User: The target is thioredoxin from Cyanophyceae, a small redox protein, and the binder is an 84-residue minibinder.

Target sequence: MSTDTDIVTYVEESEFDVVLNGSEEKVVVVDFTATWCGPCRLVSPLMDQLAEEYKGRAKVVKVDVDSNKPIFKKYGLRSIPAVLIFKDGILAETIVGVSPYEDFSNAVQKLL

Starting binder: KRKFDDKLEDMIDFFYAFYDEDDDEESRKFKKLFKRVYRLIKRAKNSELKEELIELFSWMMGNPAYLEEFEKIIDKYEKLVDEQ

Computed backbone of the complex, before any changes:
């Protein structure tokens, strides 16, 4: 019995390059987060909203920084939440901290 | 019991993975505040106060640009912990 109904899924280090380069969507939004992260709780529903609005045009995923430290370190980041937006596998936008939904939506629109 | 310790351990691990090697002024201020909050968490006897301090800790990790504001909040919590 399948239980895979979530739009925004967690991605592990081993899957990361495939998600960036192998997704049908040219725009991939990556939400770097952790369960202990207070402000991440404000961004998470915005990522759900973003995934729903851009379904089929942008892919939205999460990366848990505690279990995927090398990915987070690779991009020179040291605070969460951090949302990185890739176009065709290349980092195009970085949004660190809590931001209004429009900041995320506008960043995705610019890259479609 | 287990949940609080797990959250604190994860935040400490994150700090050491991403902040410990930096020498700039902001990182040094952050490290000082980090240590102050950690000591307050250990000294707090009330579980609600402990949870508030852990929550403060998690917001500091996400908002390093607001260290002066966090310091004022930490000052308030130090009074509460001293008065417990």
């Amino acid at each position: 019995m399948s239980t895979d109904t979530d739009i925004v899924t967690y991605v592990e280090e081993s899957e990361f390059d495939v998600v960036l380069n192998g997704s049908e969507e040219k725009v991939v939004v990556v939400d770097f987060t952790a369960t202990w992260c207070g402000p991440c709780r404000l961004v998470s529903p915005l990522m759900d909203q973003l995934a729903e609005e851009y379904k089929g045009r942008a892919k939205v995923v999460k990366v848990d920084v505690d279990s995927n430290k090398p990915i987070f370190k690779k991009y020179g980041l040291r605070s969460i939440p951090a949302v990185l937006i890739f176009k065709d596998g290349i980092l195009a936008e970085t949004i660190v901290g809590v931001s209004p939904y429009e900041d995320f939506s506008n960043a995705v629109q610019k890259l479609l | 019991k287990r949940k609080f310790d797990d959250k604190l351990e994860d935040m400490i691990d994150f700090f050491y993975a991403f902040y410990d090697e930096d020498d700039d002024e902001e990182s040094r201020k952050f490290k000082k505040l980090f240590k102050r909050v950690y000591r307050l968490i250990k000294r707090a006897k009330n579980s609600e106060l402990k949870e508030e301090l852990i929550e403060l800790f998690s917001w500091m990790m996400g908002n390093p640009a607001y260290l002066e504001e966090f310091e004022k909040i930490i000052d308030k919590y130090e009074k509460l912990v001293d008065e417990q």

Where do they meet?

Model: The site includes the target's loop residues Thr35 to Cys37, Leu77 to Ile80, Gly97 and Val98. Its helices contribute Gly38, Pro39, Arg41, Leu42, Val65, Asp66, Lys69, Phe72 and Lys73. All structures and binding effects here are computed, not measured. Each candidate is built from and compared with the reference, the best design so far.

User: The binder's Arg2, in a loop, has no steady target contact. Sort R2L into one of three bins: stronger binder, weaker binder, or no change.

Model: No change is predicted. Leu2 finds no lasting partner either, which probably explains why losing the charge matters little. The starting design remains the reference.

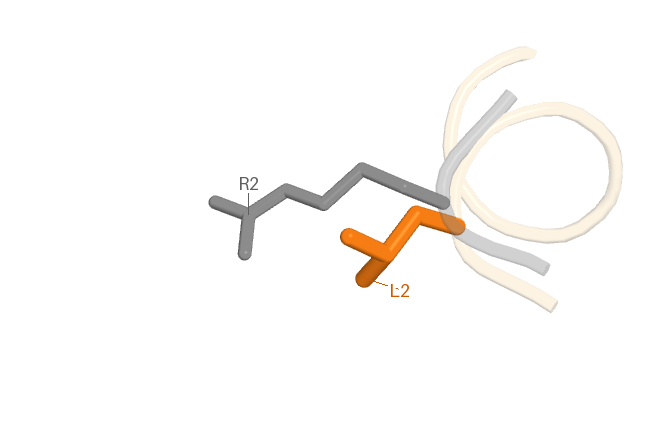
R2L, with the old side chain gray and the new one orange; target residues, blue in close-ups, are too distant to be drawn. The close-ups each come from a single predicted structure, whose polar contacts are dashed; the discussion ignores those that don't recur across predictions.

User: Tyr19, in the binder's first helix, lies against target Arg78 and hydrogen-bonds to its backbone. What is your best estimate: does Y19W strengthen, weaken or preserve binding?

Model: It strengthens binding, by this prediction. Trp19 keeps both interactions, and binder Ala17 gains a backbone hydrogen bond to target Lys73. The broader ring may cover the arginine better and settle the helix against the site. Y19W is carried forward.

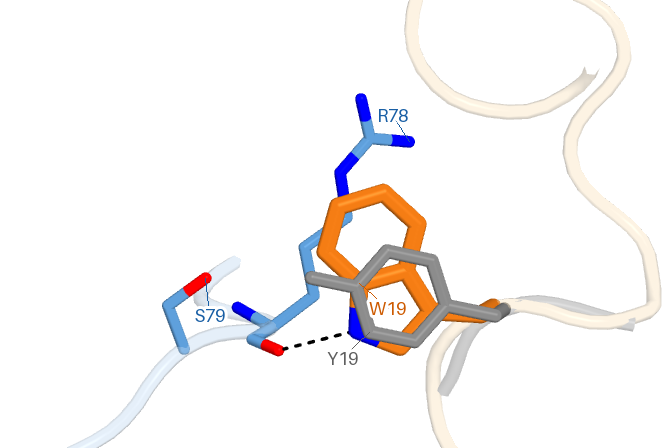
Y19W beside target Arg78 and Ser79.

User: Binder Lys7, in the first helix, rests on target Trp36, while Glu26, in the second, forms a salt bridge with target Arg78. Would swapping in K7L and E26Y be an upgrade?

Model: No, a predicted downgrade. Leu7 still meets Trp36, but Tyr26 only grazes Arg78. Binder Ser27 gains a hydrogen bond to Arg78, while binder Asp24 loses its bridge there and binder Asp10 leaves Trp36. Reduced charge pairing may be responsible, though the two substitutions cannot be separated.

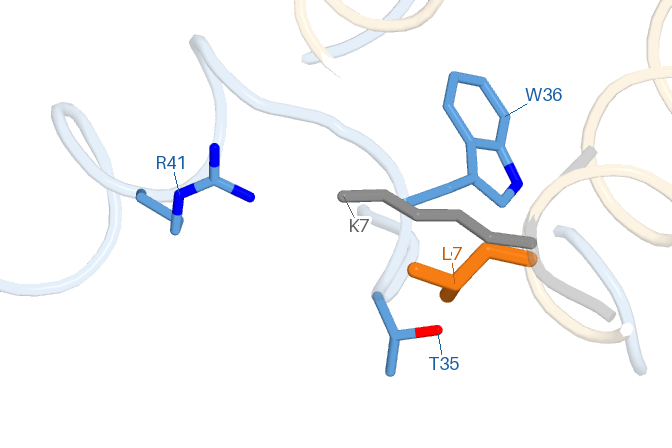
K7L with target Thr35, Trp36 and Arg41.

User: Met11, in the binder's first helix, also packs against target Trp36. Does the binder bind better with M11Y?

Model: No, far worse in the prediction. This candidate has no reliable placement on the target, so its contacts cannot be read. A rigid ring may not fit where flexible methionine does.

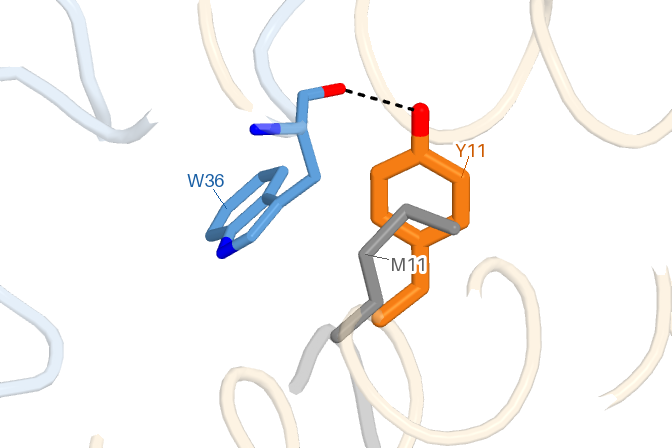
M11Y next to target Trp36.

User: Binder Asp10 touches target Trp36 and the similarly charged Asp66. Met61, in the binder's third helix, touches Trp36 and makes a backbone hydrogen bond to target Ser79. Would D10K with M61L be a stronger or weaker candidate?

Model: Neither; the modelled binding seems equivalent. Lys10 keeps both contacts without the like-charge pairing, Leu61 keeps Trp36 but loses the Ser79 bond, and binder Ser27 gains a hydrogen bond to target Arg78. A gain and a loss might cancel, or both might be minor. Neither substitution is kept.

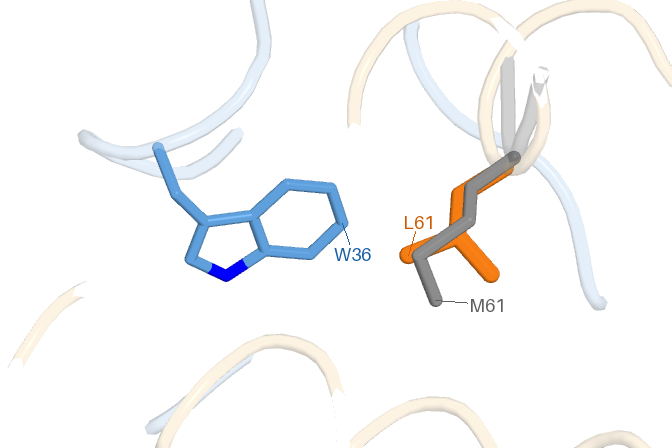
M61L beside target Trp36.

User: Back to binder Lys7, which leans on target Trp36. Which bin fits K7R: stronger, weaker or unchanged?

Model: A stronger binder, as computed. Arg7 touches the same residue, so the contacts alone do not explain the gain. Its flat, charged guanidinium group may lie against the indole ring better than lysine's amine does. The reference now carries Y19W and K7R.

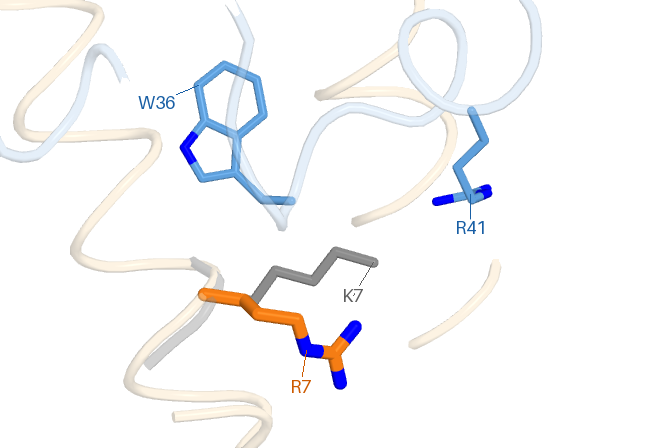
K7R with target Trp36 and Arg41.

User: Phe18, in the binder's first helix, contacts target Lys69, Phe72, Lys73 and Arg78. Do you estimate that F18V strengthens, weakens or preserves binding?

Model: It weakens binding, by this prediction. Val18 reaches only Phe72 and Arg78. Binder Phe14 also loses target Arg78 and Ile80, and binder Met61 loses its bond to target Ser79. Valine is probably too short to span the aromatic ring and lysine stems of this patch.

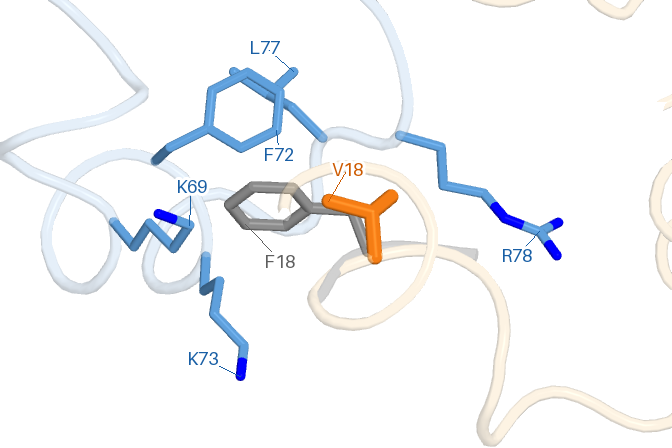
F18V among target Lys69, Phe72, Lys73, Leu77 and Arg78.

User: Ser27, in the binder's second helix, just brushes target Arg78. Suppose S27Y goes in. Is that an upgrade?

Model: No, the prediction is a downgrade. Tyr27 makes no stable contact, and binder Asp22 loses its salt bridge to Arg78. The bulky ring may disturb the neighbouring acidic loop while offering nothing in return.

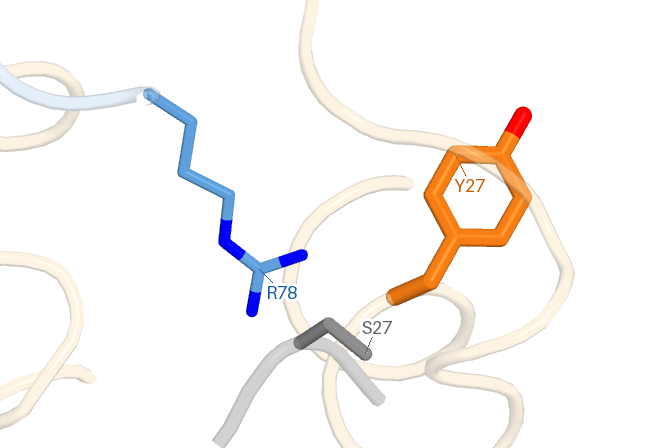
S27Y with target Arg78.

User: Phe14, in the binder's first helix, sits among target Trp36, Val65, Phe72, Arg78 and Ile80. Is binding better with F14D?

Model: No, it is predicted to be far worse, and no dependable bound arrangement emerges. Aspartate presumably leaves this largely hydrophobic hollow unfilled and brings a charge that is costly to bury.

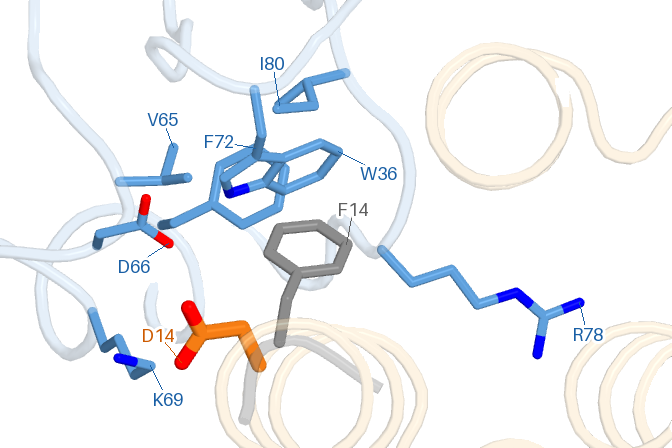
F14D laid onto the earlier design's pose, with target Trp36, Val65, Asp66, Lys69, Phe72, Arg78 and Ile80.

User: Binder Arg7 lies on target Trp36, and binder Glu26 pairs with target Arg78. Would R7P with E26R make a stronger or weaker candidate?

Model: Weaker, it seems from the prediction. Pro7 hardly reaches Trp36, Arg26 has no steady partner, and binder Asp24 loses its bridge to Arg78. New contacts fail to compensate: binder Lys3 pairs with target Asp64 and touches target Asp66, and binder Asp13 pairs with target Lys69. Proline may distort the helix and Arg26 may repel Arg78, but neither effect is isolated.

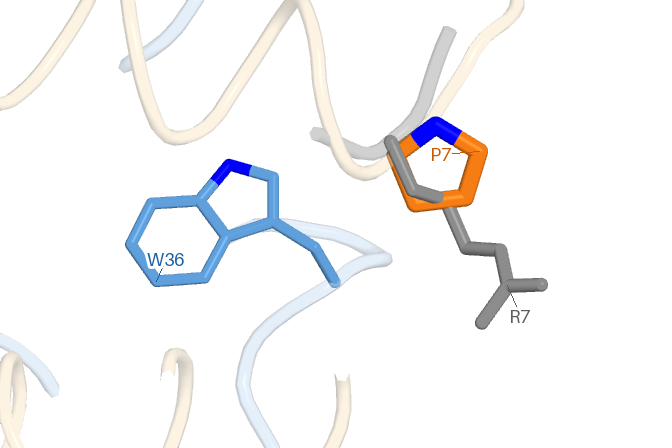
R7P beside target Trp36.

User: Take binder Met11 again, against target Trp36. Does M11A belong under stronger binder, weaker binder or no change?

Model: A much weaker binder, as modelled. Ala11 still touches Trp36, and binder Ser27 gains a hydrogen bond to target Arg78, so the contacts do not account for the drop. A lone methyl group probably leaves empty much of the space methionine fills.

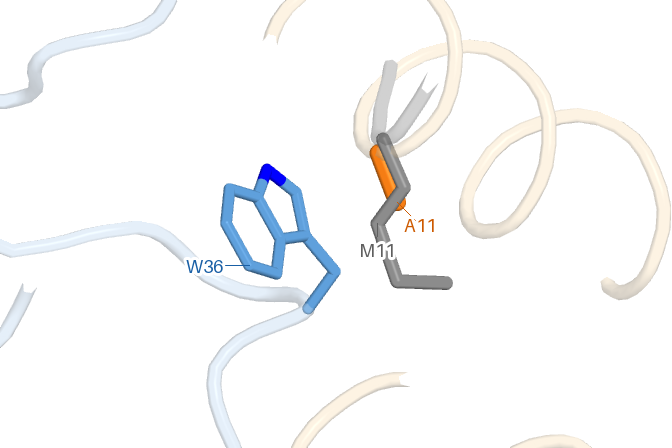
M11A next to target Trp36.

User: Asp22, in a binder loop, forms a salt bridge with target Arg78. What is your estimate for D22E: strengthened, weakened or preserved binding?

Model: Preserved, by this computation. Glu22 only skims Arg78, and binder Phe14 loses touch with target Ile80. Keeping a negative charge nearby may be enough. The reference is unchanged.

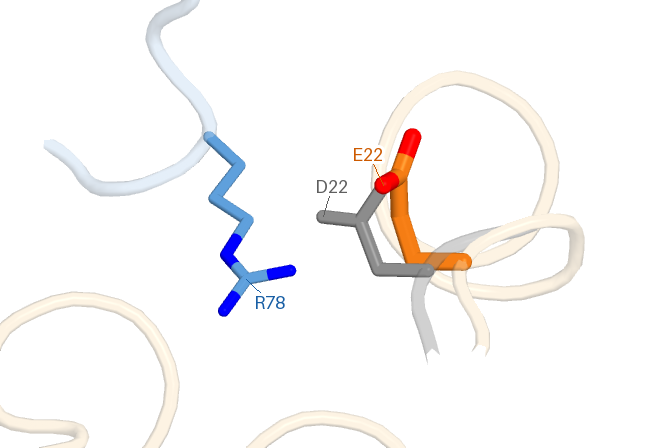
D22E with target Arg78.

User: Binder Asp10 contacts target Trp36 and Asp66, and binder Met11 shares that tryptophan. Would putting in D10Y and M11R be an upgrade?

Model: No, a large predicted downgrade, with no trustworthy pose to inspect. Placing a charge in methionine's hydrophobic spot is a plausible cause, given how sensitive that position appears, but D10Y may contribute too.

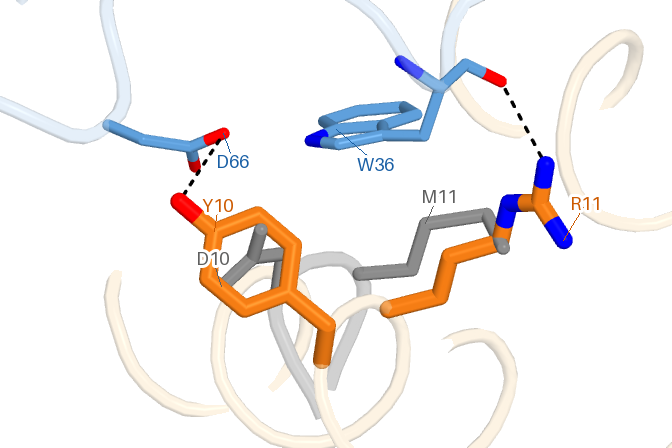
D10Y and M11R with target Trp36 and Asp66.

User: The binder's loop residue Asp24 bridges to target Arg78, which binder Ser27 lightly touches. Does it bind better with D24Y and S27Q?

Model: No, worse, according to the prediction. Tyr24 holds no contact, and Gln27 remains marginal. Binder Asp22 and Glu26 also lose their bridges to Arg78, although binder Arg2 now meets target Thr35. The pair seems to break up the acidic cluster around Arg78, with each substitution's share unknown.

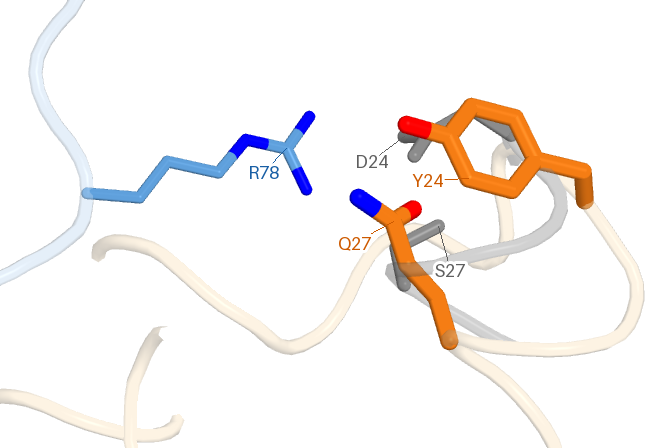
D24Y and S27Q with target Arg78.

User: Binder Asp22 pairs with target Arg78, while binder Met61 touches target Trp36 and has a backbone bond to target Ser79. Is D22E with M61F a stronger or weaker candidate?

Model: Stronger, the prediction suggests. Glu22 makes the salt bridge here, and Phe61 keeps both of methionine's interactions. Since D22E alone is neutral on the same reference, M61F probably supplies the gain, perhaps through ring-to-ring packing with Trp36, though the two could cooperate. Both join the reference.

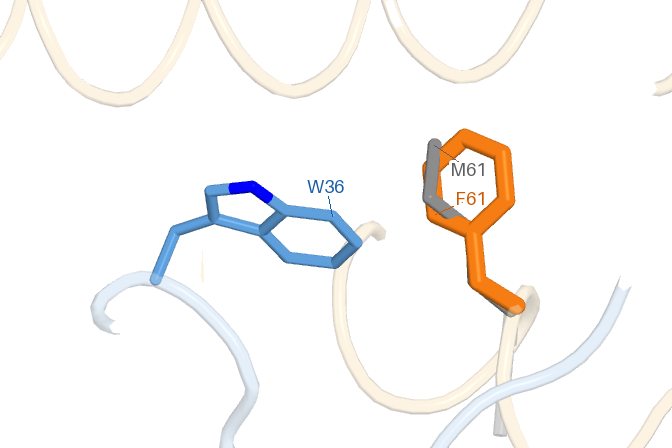
M61F beside target Trp36.

User: Binder Met11 still rests against target Trp36 in this reference. How would you sort M11W: stronger, weaker or no change?

Model: Far weaker in predicted binding, and the candidate finds no convincing position on the target. Tryptophan is hydrophobic but probably too bulky. Taken together, the variants here suggest a space suited to methionine's size, flexibility and lack of charge.

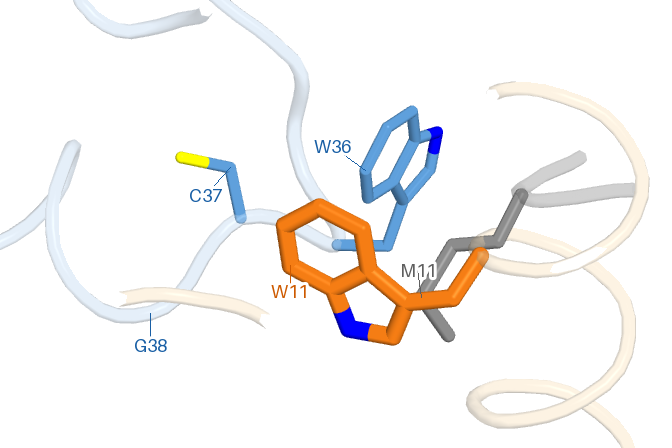
M11W with target Trp36, Cys37 and Gly38.

User: Binder Arg2 now hydrogen-bonds to target Thr35. In this setting, would you estimate that R2L strengthens, weakens or preserves binding?

Model: It preserves binding, by this prediction. Leu2 gives up the bond and forms no regular contact, suggesting that this peripheral interaction adds little, perhaps because water can replace it. Arg2 stays.

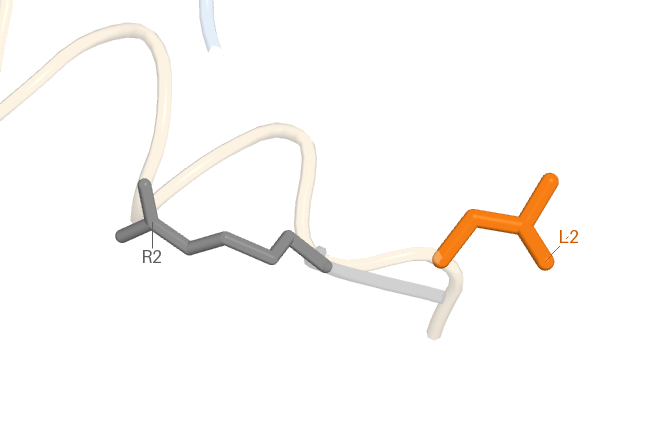
R2L, with the old binder laid onto the new pose and no target residue near enough to be drawn.

User: Which design comes out best overall?

Model: The one carrying K7R, Y19W, D22E and M61F. Its predicted binding is far better than the starting design's, and its interface is modelled with confidence.

Final binder: KRKFDDRLEDMIDFFYAFWDEEDDEESRKFKKLFKRVYRLIKRAKNSELKEELIELFSWMFGNPAYLEEFEKIIDKYEKLVDEQ

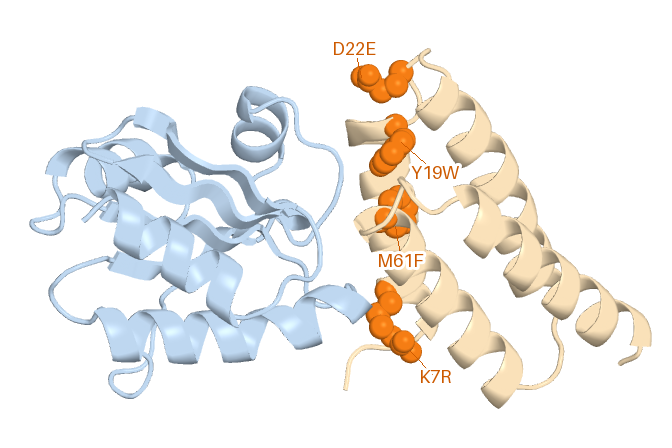
The final complex, with the target pale blue, the binder pale orange and the side chains changed by K7R, Y19W, D22E and M61F as orange spheres.

User: What does this target want from a binder?

Model: The predictions favor surrounding target Trp36 with the binder's Arg7, Met11, Phe14 and, probably, an aromatic ring at position 61. They also favor large hydrophobic rings at binder positions 14 and 18, covering the patch around target Phe72. Target Arg78 appears best served by binder Trp19 alongside acidic side chains at 22, 24 and 26, with a small residue at 27.

In the binder's third helix, Glu55 pairs with target Arg41, Ser58 bonds to the backbone of target Gly38, and Trp59 covers target Pro39, Leu42 and Val98, though no candidate tests these positions.

The predictions weigh most heavily against replacing binder Met11 with something much smaller, bulkier or charged, and against putting an acid in place of Phe14. They also disfavor shrinking binder Phe18, crowding position 27, and combinations that strip negative charge from around target Arg78.